A helical minibinder against a cupin

Target, a cupin or possibly one domain of it: MSDDAIDAPPVAPIAALEVPPRVQSSSYPPVFAAQMDGRQKRALGAVFGLRNFGVNLTTLAPGARSALRHGHSLQDEFVYIVSGTPSLMTNAGERLLQPGMCAGFRAGDGDAHCLINRSQAAVTYLEVGDRSTGDCITYPDDDLMLVSTEDGQWSYRHKDGTPY

Starting binder, 90 residues: STPEERAANDAEIERLYKAIDAKFDRIAVVKVALAKDPNNPKLIAEKEKETAQLDKLMDQMIEAFARKGPRALRILLIPLIDLGDLSPNQ

Structure prediction before any mutation:
């Protein structure tokens, strides 16, 4: 039977803040996962069964960061600041953002980025990323890379290629 | 439910988020050790124990969300079924 996608009822619109945060806060190796304390991700795209790109509403407590600073070889990324004043880190340095500002990171440009909440108020932002296959994620400040394996899984590696 | 009962359930949900996340971190540590020594019976048993404890915590989370209502429970379960898009790209 091939009717599961056709027969599924549409999910009604929902307030994004009513989507519960993901129960696992980080997939990073343990030495890096501790640096993600205070980050919460709401997988908005998953609620609607979106397959070709992901959408998160992400909240950063004071001092929290969005990720290790990173870049994608094949996948584009986009962020839109909903509330609060995060700092955007890129290869060019650090820049304070305000609500209503957005940024895009074209795959392959090598402009590694992340957000850091250096303020005393919560930050909330929308993040969107495509799911082009074969992507490799590099982390210029850390002994870490993320590669796709032949079985479609993801593997964290040291920069010398050995597994964590 | 009373405001006090709702507040207690919300506090339990916060406790469960922290406990579940810590369990994921512990299991990741054990998985790294198992990759280096795959047939170690102590590591295999530790992984099984920690996974069973994670499953119990997940059941408690499901019960806590069921107390918020059937809509809240449904929304919780959708991300669990889709299995862990931690970045929007994954």
């Amino acid at each position: 039977m091939s009717d599961d996608a056709i027969d599924a009822p549409p999910v009604a619109p929902i307030a994004a803040l009513e989507v519960p945060p993901r129960v696992q806060s980080s997939s990073y190796p343990p030495v890096f996962a501790a640096q993600m304390d205070g980050r919460q991700k709401r997988a908005l795209g998953a609620v609607f069964g979106l397959r070709n790109f992901g959408v998160n509403l992400t909240t950063l407590a004071p001092g929290a960061r969005s990720a290790l600073r990173h870049g994608h070889s094949l996948q584009d990324e986009f962020v839109y600041i909903v509330s609060g004043t995060p700092s955007l880190m890129t290869n060019a340095g650090e820049r304070l953002l305000q609500p209503g500002m957005c940024a895009g990171f074209r795959a392959g440009d090598g402009d590694a980025h992340c957000l850091i909440n250096r303020s005393q108020a919560a930050v909330t932002y929308l993040e969107v990323g495509d799911r082009s296959t074969g992507d490799c994620i590099t982390y210029p400040d850390d002994d870490l890379m993320l590669v796709s394996t032949e079985d479609g899984q993801w593997s964290y590696r040291h920069k010398d290629g050995t597994p964590y | 439910s009373t405001p006090e009962e709702r507040a207690a359930n919300d506090a339990e949900i916060e406790r469960l988020y922290k406990a579940i996340d810590a369990k994921f971190d512990r299991i990741a540590v054990v998985k790294v050790a198992l990759a280096k020594d795959p047939n170690n019976p102590k590591l295999i048993a530790e992984k099984e124990k920690e996974t069973a404890q994670l499953d119990k915590l997940m059941d408690q989370m499901i019960e806590a969300f069921a107390r918020k209502g059937p809509r809240a429970l449904r929304i919780l379960l959708i991300p669990l079924i889709d299995l862990g898009d931690l970045s929007p790209n994954q």

The site centred on a target loop running from Val19 to Tyr28. The binder's first helix lay along this loop and reached target Pro30, while its second and third helices met the loop around Pro20 and Val23. The third helix also rested against target Val47, and the binder's tail extended toward target Glu127. All structures described here, and all gains, losses and neutral effects, were computational estimates rather than measurements.

1. R71W, in the binder's third helix, ranked far lower than the starting design. Arg71 had formed a salt bridge with target Glu18, which a bulky, uncharged tryptophan cannot reproduce. The candidate could not be placed reliably on the target, so the cost of losing the charge could not be separated from that of adding the ring.

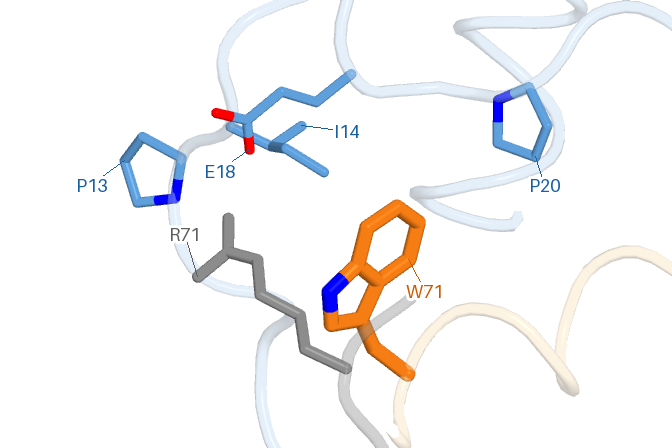
R71W overlaid on the earlier pose, with the old side chain in gray, the new one in orange, and target Pro13, Ile14, Glu18 and Pro20 in blue. These views use one predicted model apiece and draw its polar contacts as dashes; a bond that most other predictions lack is treated as absent in the text.

2. With Y17R, in the first helix, the modelled interaction became far weaker than that of the starting design. Tyr17 had lain against target Pro21 and Val23 and hydrogen-bonded to the Pro21 backbone. Arginine can donate hydrogen bonds, but its flexible, charged chain probably made a poor substitute for a ring on this nonpolar surface. No dependable bound arrangement emerged.

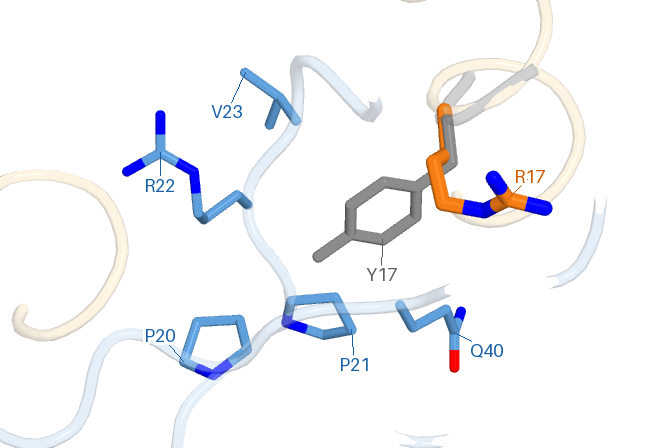
Y17R overlaid on the earlier pose, beside target Pro20, Pro21, Arg22 and Val23.

3. I78E, in the third helix, underperformed the starting design in silico by a wide margin. Ile78 had made a hydrophobic contact with target Val47. A glutamate there would have to shed water with no compensation from the valine, a plausible penalty, although the candidate's placement was too uncertain to confirm it.

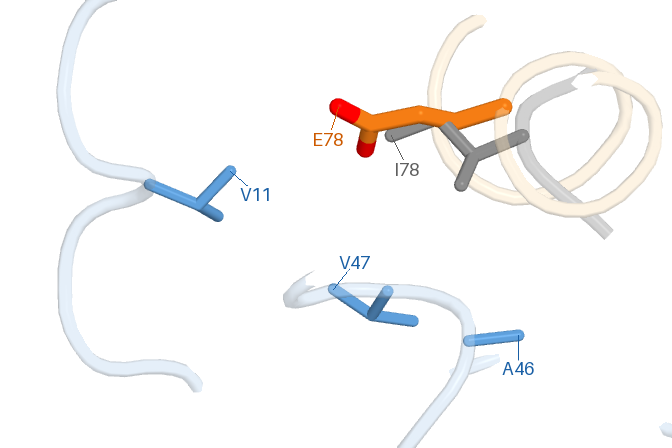
I78E overlaid on the earlier pose, near target Val11, Ala46 and Val47.

4. D25K, in the first helix, ranked far higher and became the best design so far. Asp25 had only grazed target Pro30 and Ala33, whereas the longer, positive lysine formed a salt bridge with target Asp37, the likely source of the gain. Elsewhere, binder Pro79 came against target Ala46 and binder Gln90 hydrogen-bonded to target Tyr139, while binder Val32 parted from target Tyr164.

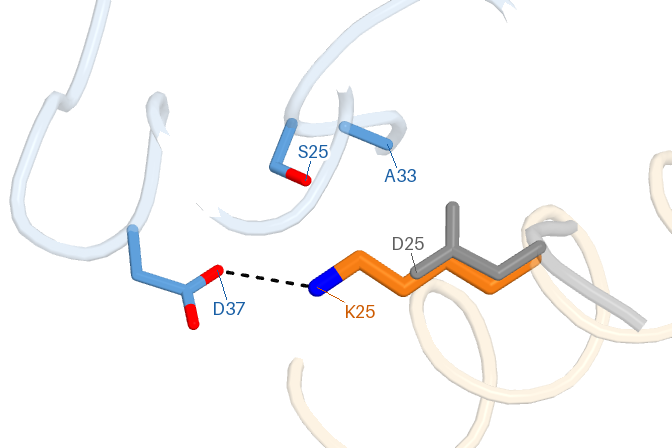
D25K with target Ser25, Ala33 and Asp37.

5. Adding L80P to the third helix of the D25K design made the modelled interaction much weaker. Leu80 had only brushed target Val23, so the loss of that contact seemed too small an explanation. Proline lacks the amide hydrogen that a helix uses, and a second one directly after binder Pro79 may have distorted the backbone. The model gave no trustworthy view of this complex.

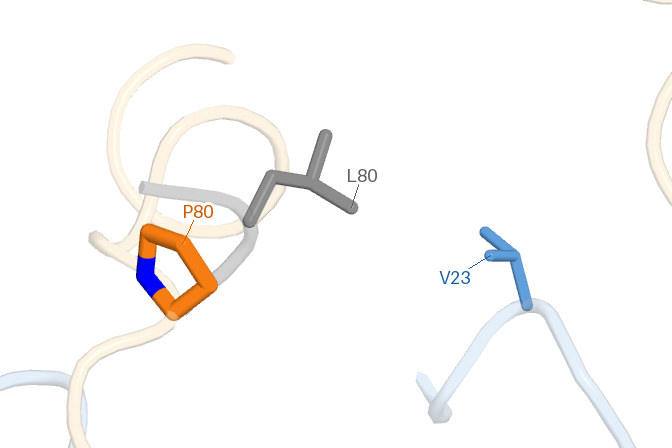
L80P overlaid on the earlier pose, next to target Val23.

6. L83A, also in the third helix, outperformed the D25K design in silico and was carried forward. Neither leucine nor alanine kept a consistent contact with the target, and the salt bridge between binder Arg71 and target Glu18 disappeared. The contacts did not account for the improvement.

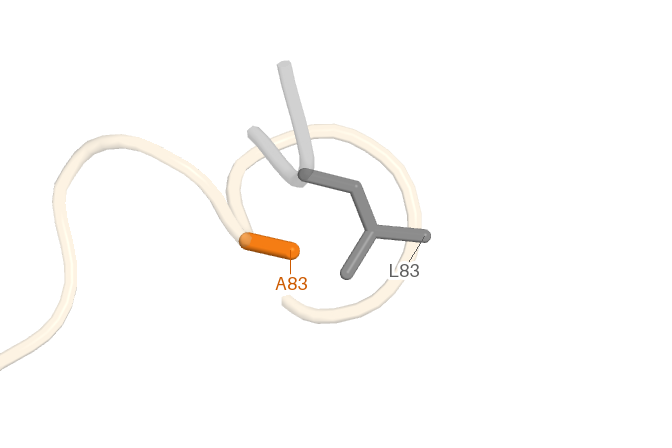
L83A, with no target residue near enough to be drawn.

7. S87L, in the tail, ranked lower than the best design so far, which now carried D25K and L83A. Ser87 had been in marginal contact with target Gln75 and Arg131, and the leucine settled against target Glu127 and Gly129. A nonpolar side chain may have screened these largely polar surroundings from water without offering a hydrogen bond in return.

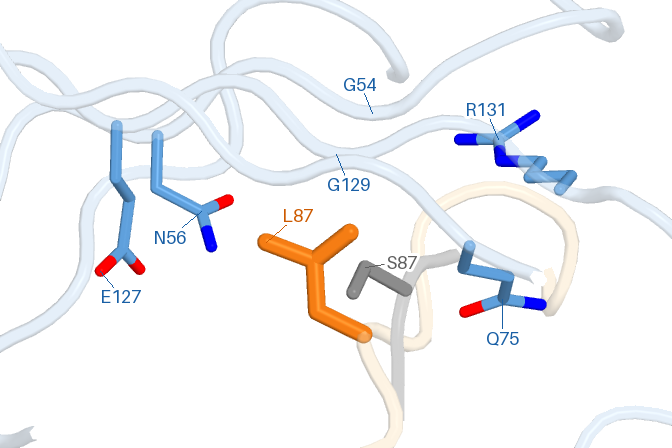
S87L among target Gln75, Glu127, Gly129 and Arg131.

8. The modelled interaction weakened greatly with Y17I, in the first helix. Isoleucine still touched target Pro21, but it lost the tyrosine's hydrogen bond to that residue's backbone and its contact with target Val23. Binder Ala28, Met58 and Ile75 also separated from target Pro30, Val23 and Pro20, respectively. Together with Y17R, this suggested that the position needed the tyrosine's combination of a flat ring and a polar tip.

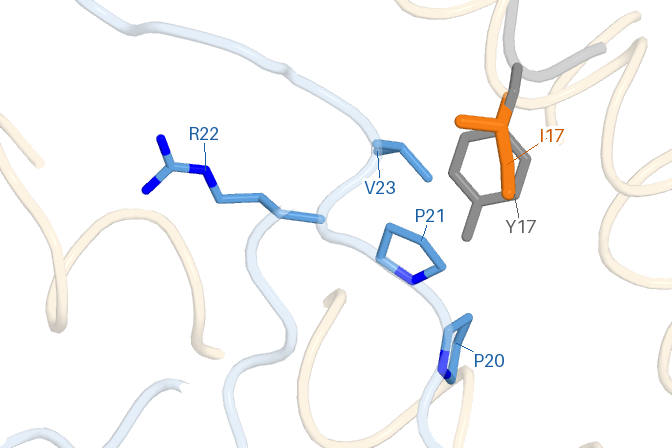
Y17I beside the target loop from Pro20 to Val23.

9. S87D, in the tail, left the ranking about unchanged and was not kept. Unlike serine, aspartate formed a salt bridge with target Lys41, but it also sat near the negative target Glu127, so attraction and repulsion may have cancelled. Binder Arg71 regained its bridge to target Glu18, and binder Gln90 traded a backbone hydrogen bond with target Ser26 for one with Arg22.

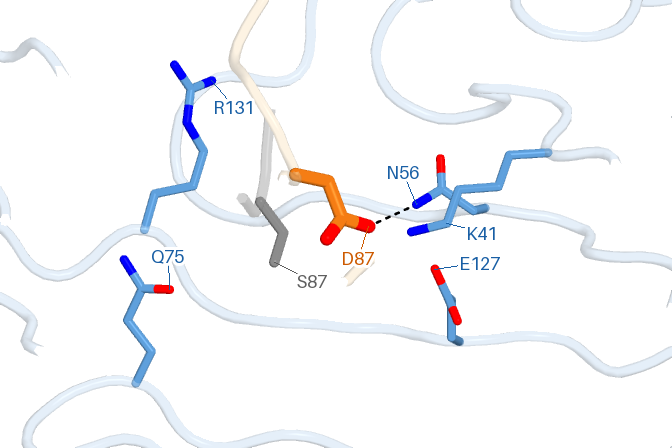
S87D with target Lys41, Gln75, Glu127 and Arg131.

10. R71W, this time in the third helix of the design carrying D25K and L83A, underperformed that design in silico. Here Arg71 had hydrogen-bonded to the backbone of target Pro13 and leaned on target Ile14. Tryptophan retained only the Ile14 contact. Either the missing hydrogen bond or the rigid bulk of the ring could have been responsible.

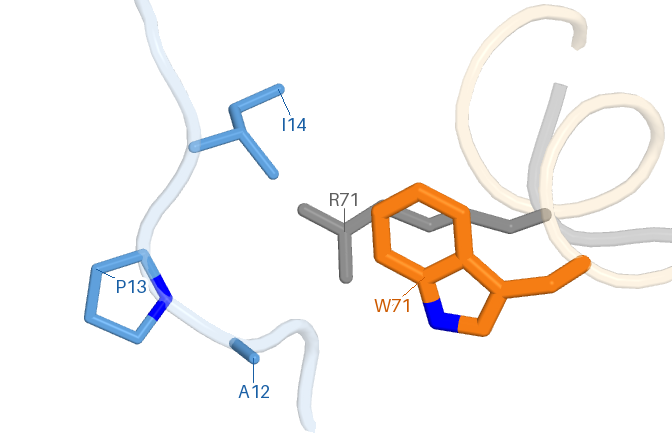
R71W near target Ala12, Pro13 and Ile14.

11. P79L, in the third helix, strengthened the modelled interaction and joined D25K and L83A in the best design so far. Pro79 had touched target Ala46 and Val47, whereas leucine spanned target Pro20 and Val47. Better filling of this hydrophobic patch, perhaps helped by a more regular helix, apparently outweighed the lost contacts of binder Met58 with target Val23 and of binder Ile75 with target Ile14.

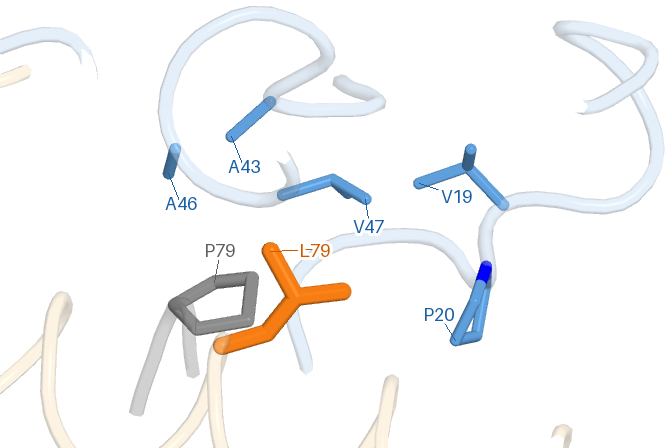
P79L among target Val19, Pro20, Ala43, Ala46 and Val47.

12. The candidate with D82E, in the third helix, ranked about level with the best design so far and was set aside. Both aspartate and glutamate rested against target Ala46. The extra methylene preserved the charge and found no new partner, which was consistent with the neutral result.

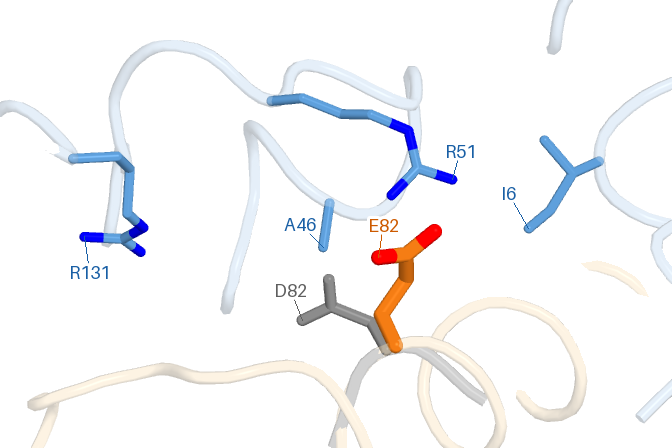
D82E with target Ile6, Ala46, Arg51 and Arg131.

13. R71Q, in the same helix, made no appreciable difference in silico, and arginine stayed. Glutamine gave up the hydrogen bond to the backbone of target Pro13 and formed no lasting contact of its own. Neither that bond nor the positive charge seemed essential in this design, which pointed to bulk or hydrophobicity as the likelier trouble with tryptophan.

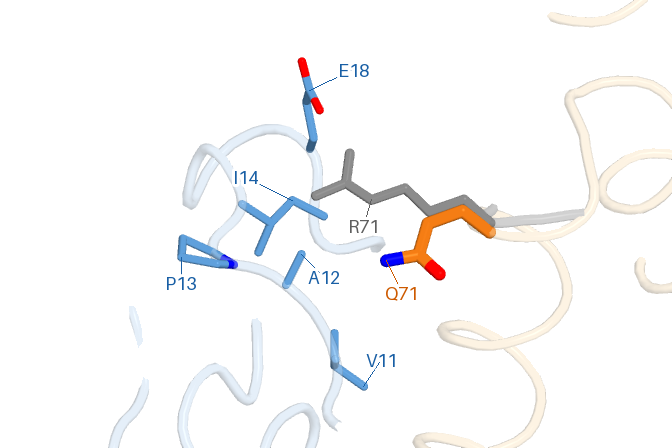
R71Q near target Pro13, Ile14 and Glu18.

14. With L86K, in the tail, the modelled interaction held about steady, and the change was not adopted. Leu86 had lain against target Trp154. Lysine instead touched target Gly152 and Gln153 and made a backbone hydrogen bond to Trp154, apparently an even exchange.

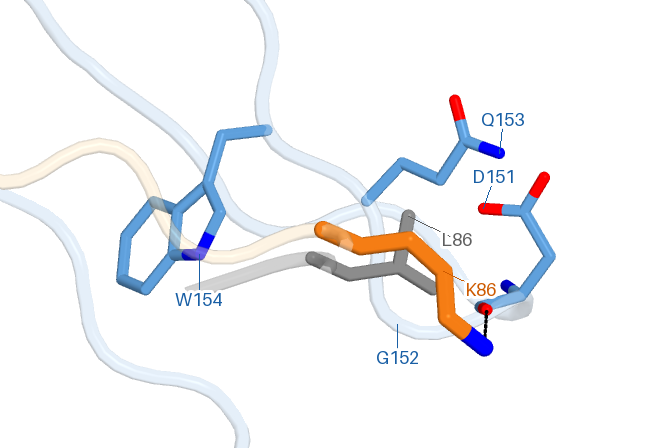
L86K beside target Asp151, Gly152, Gln153 and Trp154.

15. L86I, at the same tail position, also ranked about the same, so leucine remained. Its isomer preserved the nonpolar contact with target Trp154 and added a backbone hydrogen bond to it, without evident benefit. That both lysine and isoleucine were accepted suggested a permissive position.

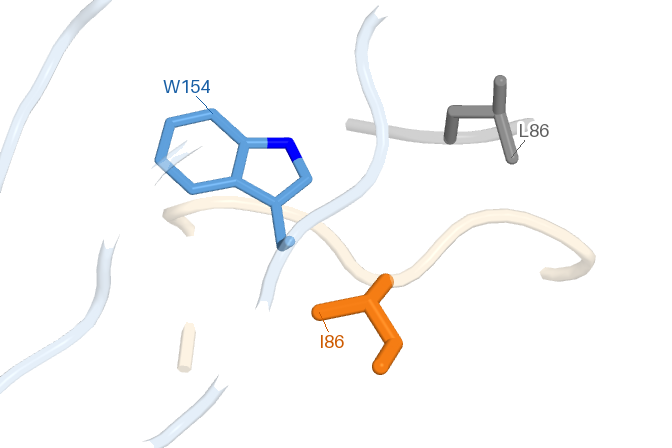
L86I beside target Trp154, with the earlier binder overlaid on the new pose.

16. D21Y, in the first helix, ranked lower than the best design so far. Asp21 had hydrogen-bonded to both the backbone and the side chain of target Ser25. Tyrosine instead lay against target Asp37 and hydrogen-bonded to it, and the binder shifted. Binder Leu79 and Asp82 engaged target Arg22, and binder Met58 returned to target Val23, but the tail's Asn89 lost target Lys41 and its Gln90 lost target Ser26 and Tyr28. The short carboxylate had probably helped hold the binder in register.

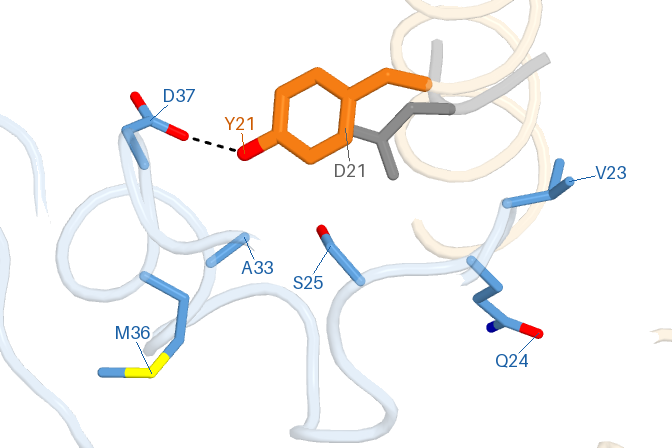
D21Y with target Val23, Gln24, Ser25 and Asp37.

17. F65L, in the second helix, left the modelled interaction far weaker. Phe65 had pressed against target Pro20, while leucine kept no stable contact with the target. Aromatic faces pair well with proline rings, and the smaller aliphatic side chain presumably lacked the reach and shape to replace one.

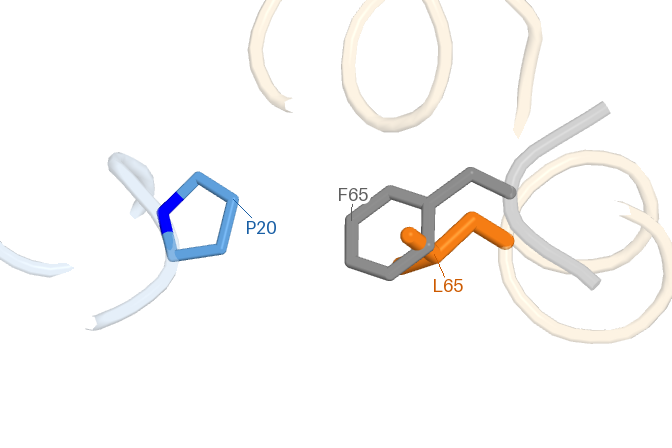
F65L next to target Pro20.

18. V32A, in the first helix, performed on a par with the best design so far in silico and was not retained. Alanine lost the valine's contact with target Pro30, while binder Leu79 gained one with target Ala46. Val32 appeared dispensable, perhaps because binder Ala28 and Val29 also met Pro30.

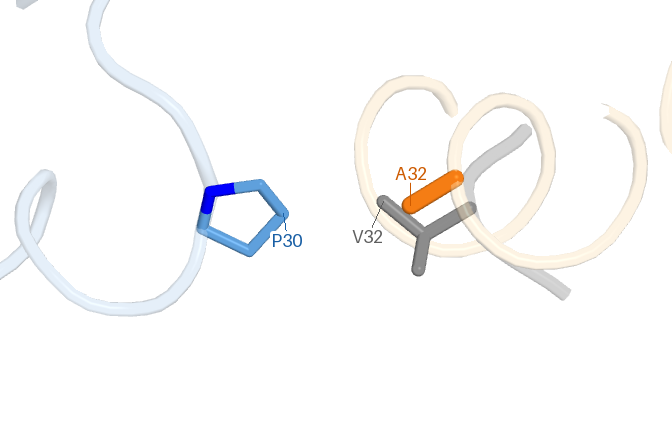
V32A next to target Pro30.

The best design overall combined D25K, P79L and L83A. It ranked far higher than the starting design, and its interface was predicted with confidence.

Final binder: STPEERAANDAEIERLYKAIDAKFKRIAVVKVALAKDPNNPKLIAEKEKETAQLDKLMDQMIEAFARKGPRALRILLILLIDAGDLSPNQ

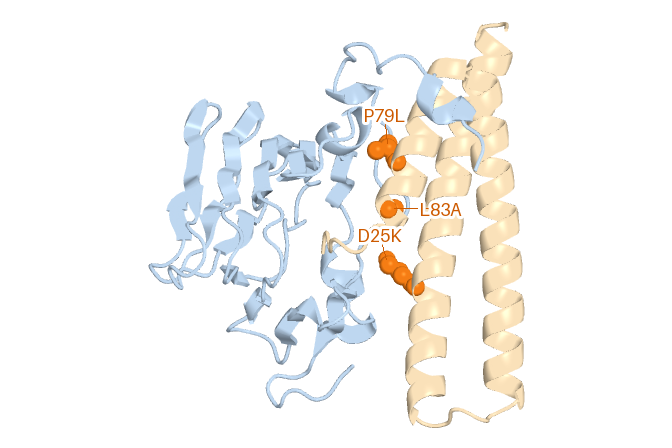
The final complex, with the target in pale blue, the binder in pale orange, and the side chains that differ from the start as orange spheres.

Against this target, the predictions favored aromatic side chains on the loop's prolines: binder Tyr17 on target Pro21 and Val23, with a hydrogen bond to the backbone, and binder Phe65 on target Pro20. They favored aliphatic residues on the adjoining hydrophobic patch, with binder Ile78 on target Val47 and binder Leu79 bridging Val47 and Pro20. Along the first helix they preferred matched polar partners, a short aspartate at position 21 for target Ser25 and a lysine at position 25 for target Asp37. Alanine was preferred to leucine at binder position 83, for reasons the contacts did not reveal. Binder Asn89 and Gln90 hydrogen-bonded to the target in the final model, but neither was varied.

Binder positions 32, 82 and 86 tolerated the changes tried, as did position 71 with glutamine and position 87 with aspartate. The predictions disfavored replacing the rings at binder positions 17 and 65, placing a negative charge at 78, and having proline at 79 or 80. They also disfavored tyrosine at 21, tryptophan at 71 and leucine at 87, all of them bulky or hydrophobic substitutes for polar side chains.